# Substitutions in a minibinder against a Shewanella ATP-binding protein

A lone tyrosine, set on a helix among leucines and charged side chains, marked the site examined on an ATP-binding protein from Shewanella. A 93-residue minibinder was altered in successive rounds, and each variant was compared with the baseline, the best design up to that point. All structures and effects described here were predicted by computation, and none was checked by experiment.

Target sequence: MSNIKTFSSCTSDLKNIREFVEHACHDFPFSDAKVNEIVLAVDEACANVIRHGYHMSSKGCLEIEISSNDQHALFVIKDVCSQITDKQLIPKENDLCKPGGLGLCLIHYVAETVRLIPHKGEGNWLELTVKFE

Starting binder: MSLKLDGPVLITVGGRTYAAFPPPPGEDGDQWFLFPTAFPDDDLDKRVTALIRRDPDDPDQLVAIVQRGGDPPLVELDDEPDPLEVVAAVEAA

In the starting model, binder P8, F21 and P22 gathered around that tyrosine, target Y109. P8 also met target E37, and F21 reached target L40 and L106. Binder F39 lay against target R18 and L40, while binder D42, L44 and R47 made a mixture of polar and nonpolar contacts from the same loop.

## Round 1: P8L+L44P+I65V

The P8L+L44P+I65V variant was predicted to bind worse than the starting design. Binder L44 had nestled among target T11, A47, I50, R51 and M56, with a backbone hydrogen bond to R51. P8 had touched target E37 and Y109, and strand residue I65 had no stable contact. Proline restricts the backbone and lacks an amide hydrogen, so it may have distorted the loop at 44. However, the variant could not be placed reliably on the target, and no substitution was tested alone.

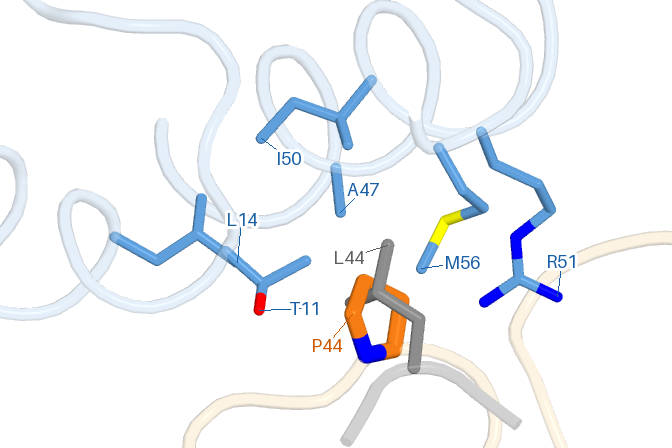
Binder L44P near target T11, A47, I50, R51 and M56, with the old side chain in gray, the new one in orange and target residues in blue. The close-ups each come from a single predicted structure, whose polar contacts are dashed; the description keeps to bonds found in a majority of the models.

## Round 2: F21Y+R47F

Predicted affinity decreased with F21Y+R47F. Binder F21, on the second strand, had rested against target L40, L106 and Y109. R47 had formed a salt bridge with target D43, although it also lay near the like charge of target R18. Adding a hydroxyl in a nonpolar patch or removing the salt bridge could each have been costly, but the new binding mode was too uncertain to tell.

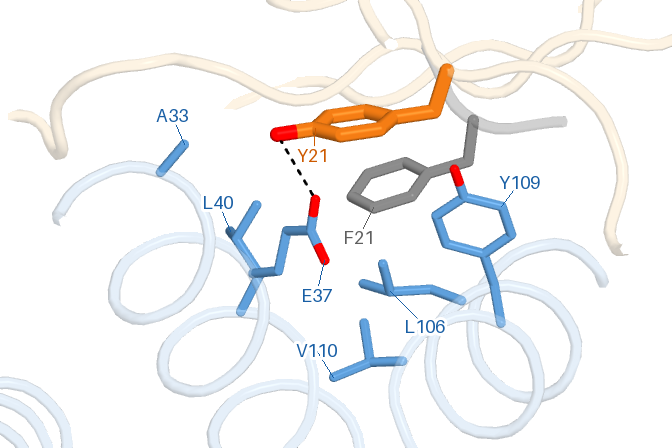
Binder F21Y beside target E37, L40, L106 and Y109.

## Round 3: P8A+L34D+A50I

P8A+L34D+A50I scored below the baseline. Alanine offered less surface than binder P8 had presented to target E37 and Y109. On the strands, A50 had only grazed target L102, and L34 had no persistent contact. No dependable complex emerged. Aspartate is poorly suited to strands and may have unsettled the binder's sheet, though its effect was not isolated.

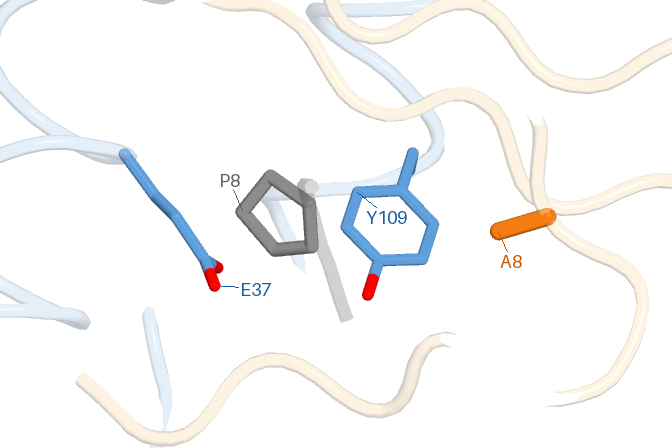
Binder P8A near target E37 and Y109, with the variant overlaid on the earlier design's pose.

## Round 4: A19Q+L44S+L51M

The predicted effect of A19Q+L44S+L51M was negative. Binder strand residues A19 and L51 had lightly brushed target L40 and L102, respectively, whereas L44 had been well engaged around target A47 and R51. The variant's placement was unresolved. Loss of the leucine's nonpolar bulk would fit both this result and that of L44P, although other substitutions were present each time.

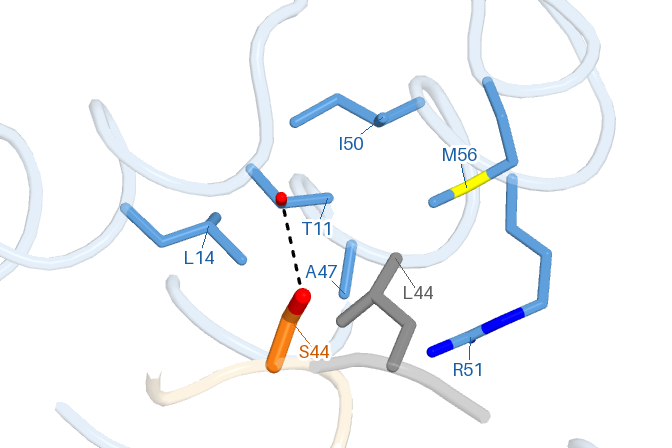
Binder L44S among target T11, A47, I50, R51 and M56.

## Round 5: Y18R

Y18R alone was predicted to bind worse. Binder Y18, on the second strand, had no lasting contact with the target, and the variant had no well-defined binding mode, so contacts did not explain the result. The aromatic ring may have supported the binder's own fold.

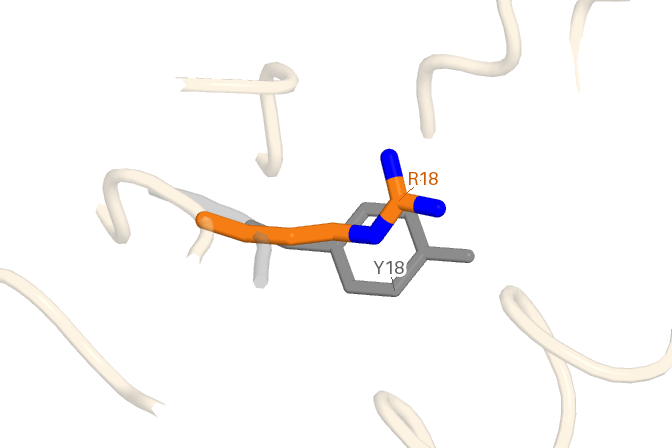
Binder Y18R, with no target residue near enough to be drawn.

## Round 6: T37S+D42E+A50L

With T37S+D42E+A50L, predicted affinity fell. Binder D42 had paired with target R18 and made a backbone hydrogen bond to target T11, while T37 and A50 had only skimmed target L40 and L102. Glutamate kept the charge but lengthened the side chain, and leucine added bulk at 50. Either might have spoiled the fit, but no trustworthy complex was available to show it.

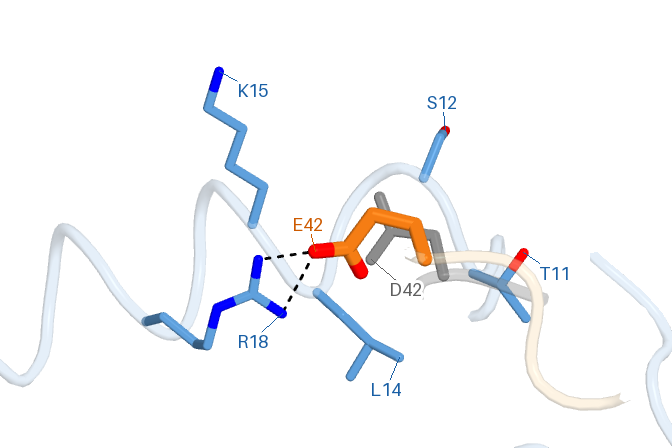
Binder D42E beside target T11, S12, K15 and R18.

## Round 7: L34K

L34K scored below the baseline, which was still the starting design. Binder L34 had not steadily touched the target, and the variant could not be positioned with confidence. Since variants carrying either charge at this third-strand position fared worse, the leucine was probably needed for packing within the binder.

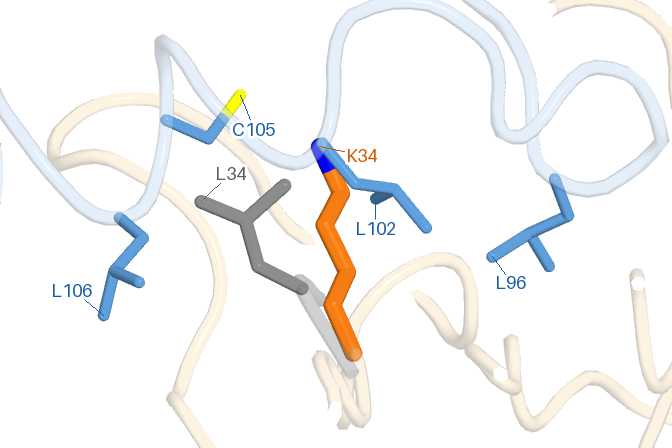
Binder L34K with target L96, L102, C105 and L106.

## Round 8: P81A

P81A was predicted to bind better and became the baseline. Neither proline nor alanine at this binder loop position had a stable target contact. Elsewhere, binder F35 gained contact with target E44, and D42 settled against target T11 and S12 while losing its salt bridge to R18. A more flexible loop may have let the binder adjust, but the contacts gave no direct explanation.

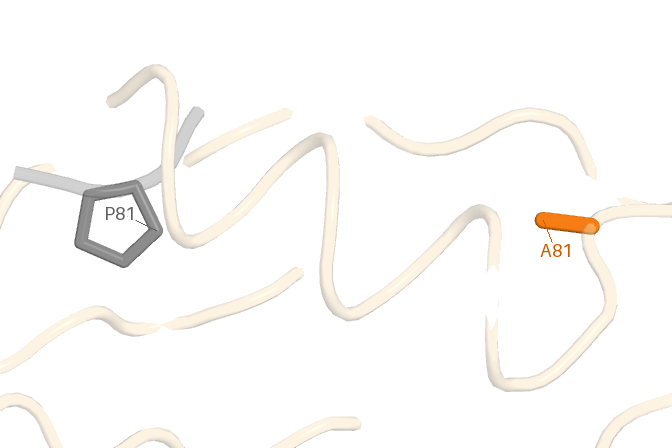
Binder P81A, with the old binder overlaid on the new pose and no target residue close enough to be drawn.

## Round 9: Q67E

Predicted affinity increased with Q67E, which was carried forward. On the binder's fifth strand, glutamine had rested against target P99. Glutamate kept that contact and added a hydrogen bond to the backbone of target G100. A carboxylate is a good acceptor for an exposed backbone amide, which plausibly favored the change. Binder P24 also gained contact with target C97, and E27 with target N94 and L96, while D42 lost its packing against T11 and S12.

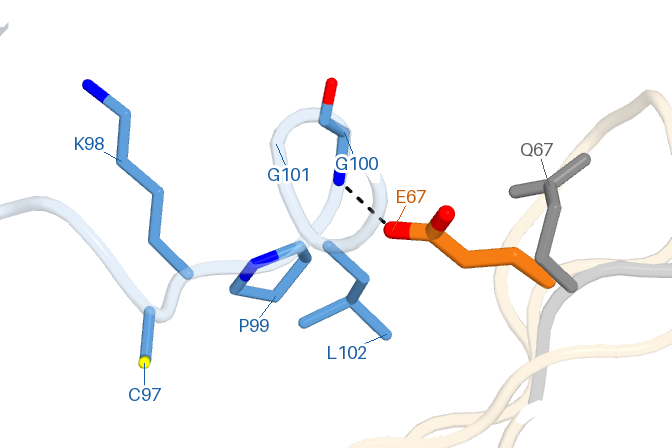
Binder Q67E beside target residues C97 to L102, including P99 and G100.

## Round 10: G7E+L51Q+P72E

G7E+L51Q+P72E scored far above the baseline and replaced it. Binder L51, on the fourth strand, had lain against target P99 and L102. Glutamine retained the L102 contact and formed a hydrogen bond to the backbone of target C97. In the binder's loops, E7 only brushed target Y109, as glycine had, and E72 made glancing contact with target P99 and G100, where proline had made no steady contact.

Binder R47 also gained a salt bridge to target E44, and E67 packed against target G100, while E27 lost a hydrogen bond to the C97 backbone. Glutamine's ability to pack and hydrogen-bond at once may have suited this target loop, but the gain belonged to the combination.

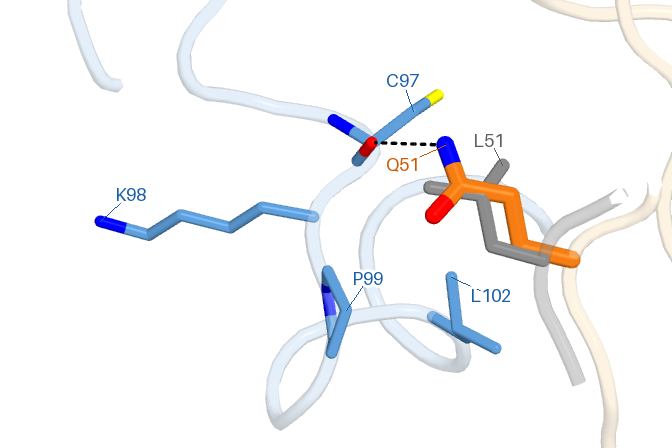
Binder L51Q near target C97, K98, P99 and L102.

## Round 11: F35D+F39Y+A50G

The predicted effect of F35D+F39Y+A50G was strongly negative. Binder F35, on the third strand, had covered target L102 and L106, F39 had leaned on target R18 and L40, and A50 had just reached L102. The variant yielded no reliable complex. Replacing an aromatic ring with a negative charge beside leucines and near target E44 seemed the likeliest cause, although the added hydroxyl at 39 or a glycine in the strand could also have contributed.

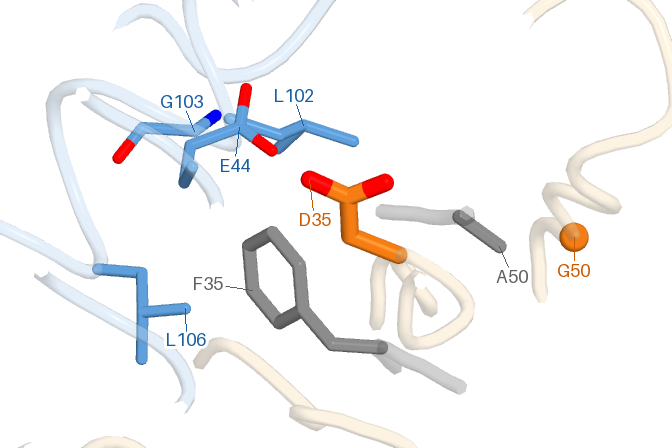
Binder F35D and A50G with target E44, L102, G103 and L106.

## Round 12: G26T+E27L

The G26T+E27L variant was predicted to bind better, and both substitutions were kept. Binder E27 had contacted target N94, L96 and C97, whereas leucine lay along target P91, K92, E93 and L96. T26 lightly touched P91, where glycine had no steady contact. Binder D28, through a backbone interaction, and Q31 gained hydrogen bonds to target E93. Binder F33 shifted from target C97 to L96, and P24 lost contact with C97 and Y109.

Leucine probably suited the nonpolar parts of this stretch, and removing a negative charge may have eased the approach to E93. The two substitutions were not separated.

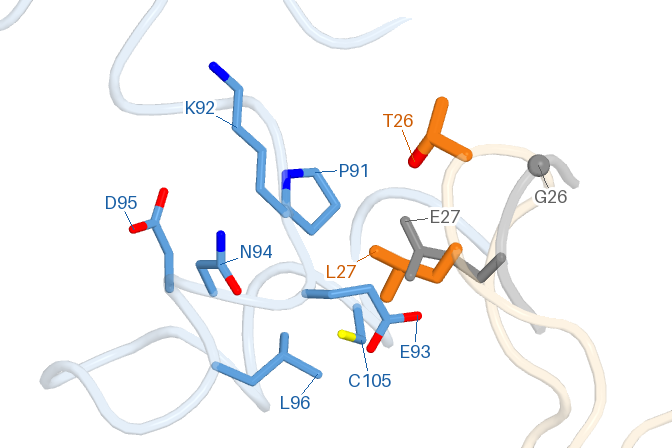
Binder G26T and E27L beside target P91, K92, E93, N94 and L96.

## Round 13: F21Q+E72M

Predicted affinity decreased sharply with F21Q+E72M. Binder F21 had spanned target E37, L40, L106 and Y109, but glutamine held only L106. M72 contacted target C97 just as glutamate had. Binder P8 lost target E37, and both F35 and R47 lost target E44, although E67 regained contacts with target P99 and G100. The pattern pointed toward loss of the ring, without excluding a contribution from methionine.

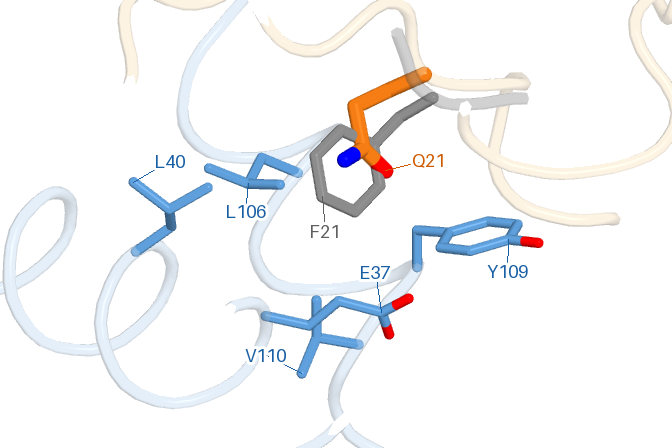
Binder F21Q among target E37, L40, L106 and Y109.

## Round 14: F21L

On its own, F21L scored far below the baseline. Leucine kept target L106 and Y109 but no longer reached E37 or L40. Binder P8 again lost target E37, F35 lost E44 and P24 lost H108, while new contacts with target I90, P91 and P99 did not compensate. Nonpolar character alone was evidently insufficient. Together with the glutamine and tyrosine variants, this suggested a preference for a flat, fully nonpolar ring long enough to bridge the target's helices.

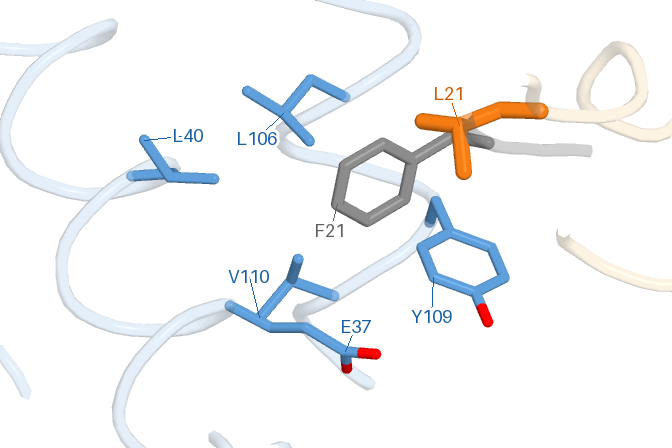
Binder F21L among target E37, L40, L106 and Y109.

## Round 15: R53Q

R53Q had a negative predicted effect. Binder R53, on the fourth strand, had only marginal contact with target E93, and glutamine had none that persisted. The hydrogen bonds from binder D28 and Q31 to E93 disappeared, as did the contact of F33 with target L96. Binder P24 regained target Y109, and D45 formed a salt bridge with target R51. The arginine's charge may have helped to hold the acidic E93 close to binder D28, which was also negative.

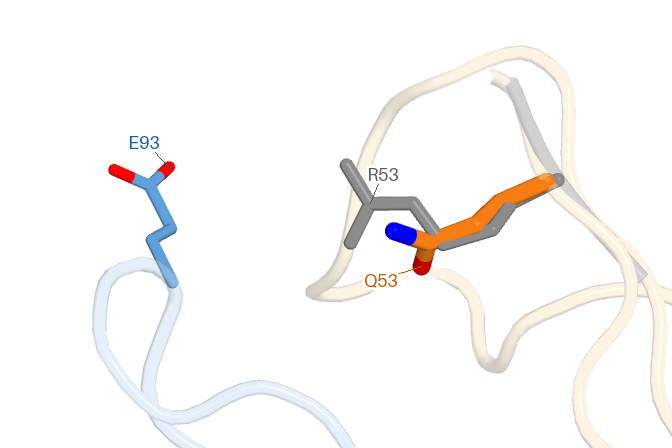
Binder R53Q near target E93.

## Round 16: P22D

The P22D variant was predicted to bind much worse. Binder P22, in a loop, had sat against target Y109, which aspartate scarcely reached. Neighboring F21 lost target E37 and L40, and F39 also lost L40, although binder T37 gained it. Proline probably both supplied a nonpolar face for the tyrosine and held F21 in position.

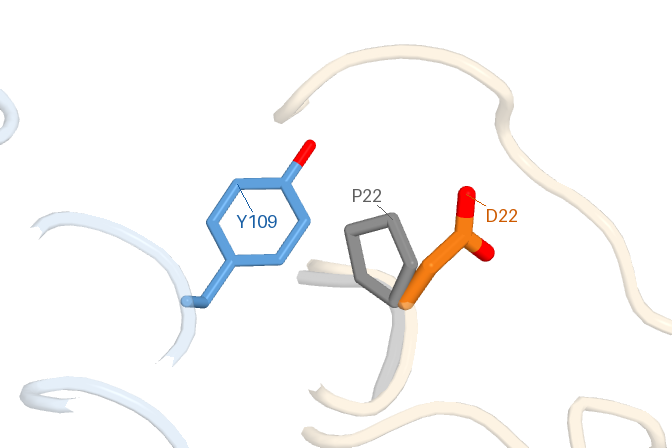
Binder P22D beside target Y109.

## The resulting design

The best design came from round 12 and scored far above the start, with a confidently modelled interface. It carried G7E+G26T+E27L+L51Q+Q67E+P72E+P81A.

Final binder: MSLKLDEPVLITVGGRTYAAFPPPPTLDGDQWFLFPTAFPDDDLDKRVTAQIRRDPDDPDQLVAIVERGGDEPLVELDDEADPLEVVAAVEAA

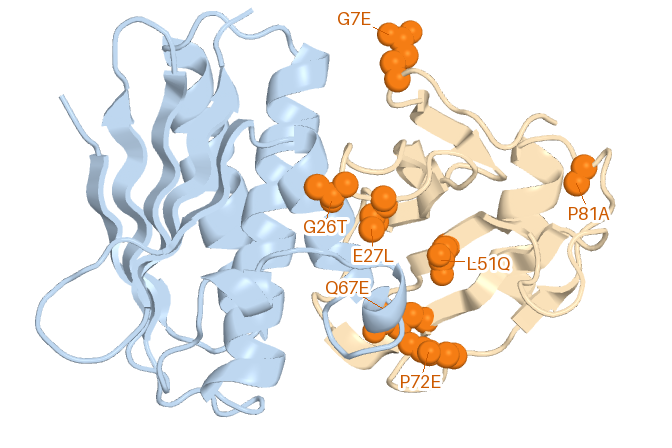
The whole final complex, with the target in pale blue, the binder in pale orange and side chains that differ from the start as orange spheres.

## What the predictions favored

The predictions favored a ring-rich nonpolar center over target L40, L102, L106 and Y109. Phenylalanine at binder position 21 and proline at 22 had the clearest support, since a single substitution at either was very costly. Binder P8, F33, F35 and F39 extended this surface, though their individual contributions were not isolated.

On one flank, the preferred design kept binder L44 against target A47, R51 and M56, an acid at 42 for target R18, and arginine at 47 for target D43 and E44. On the other, it placed nonpolar L27 along target P91 to L96 and offered target E93 hydrogen bonds from D28 and Q31, with positive R53 nearby. Binder Q51 and E67 bonded to the target's loop backbone when introduced, but neither was among the main contacts of the final model.

The predictions disfavored smaller or more polar replacements in the nonpolar center, as well as combinations that removed L44 or R47. They also disfavored charges at binder strand positions 18 and 34, which seemed to matter even without steady contact with the target.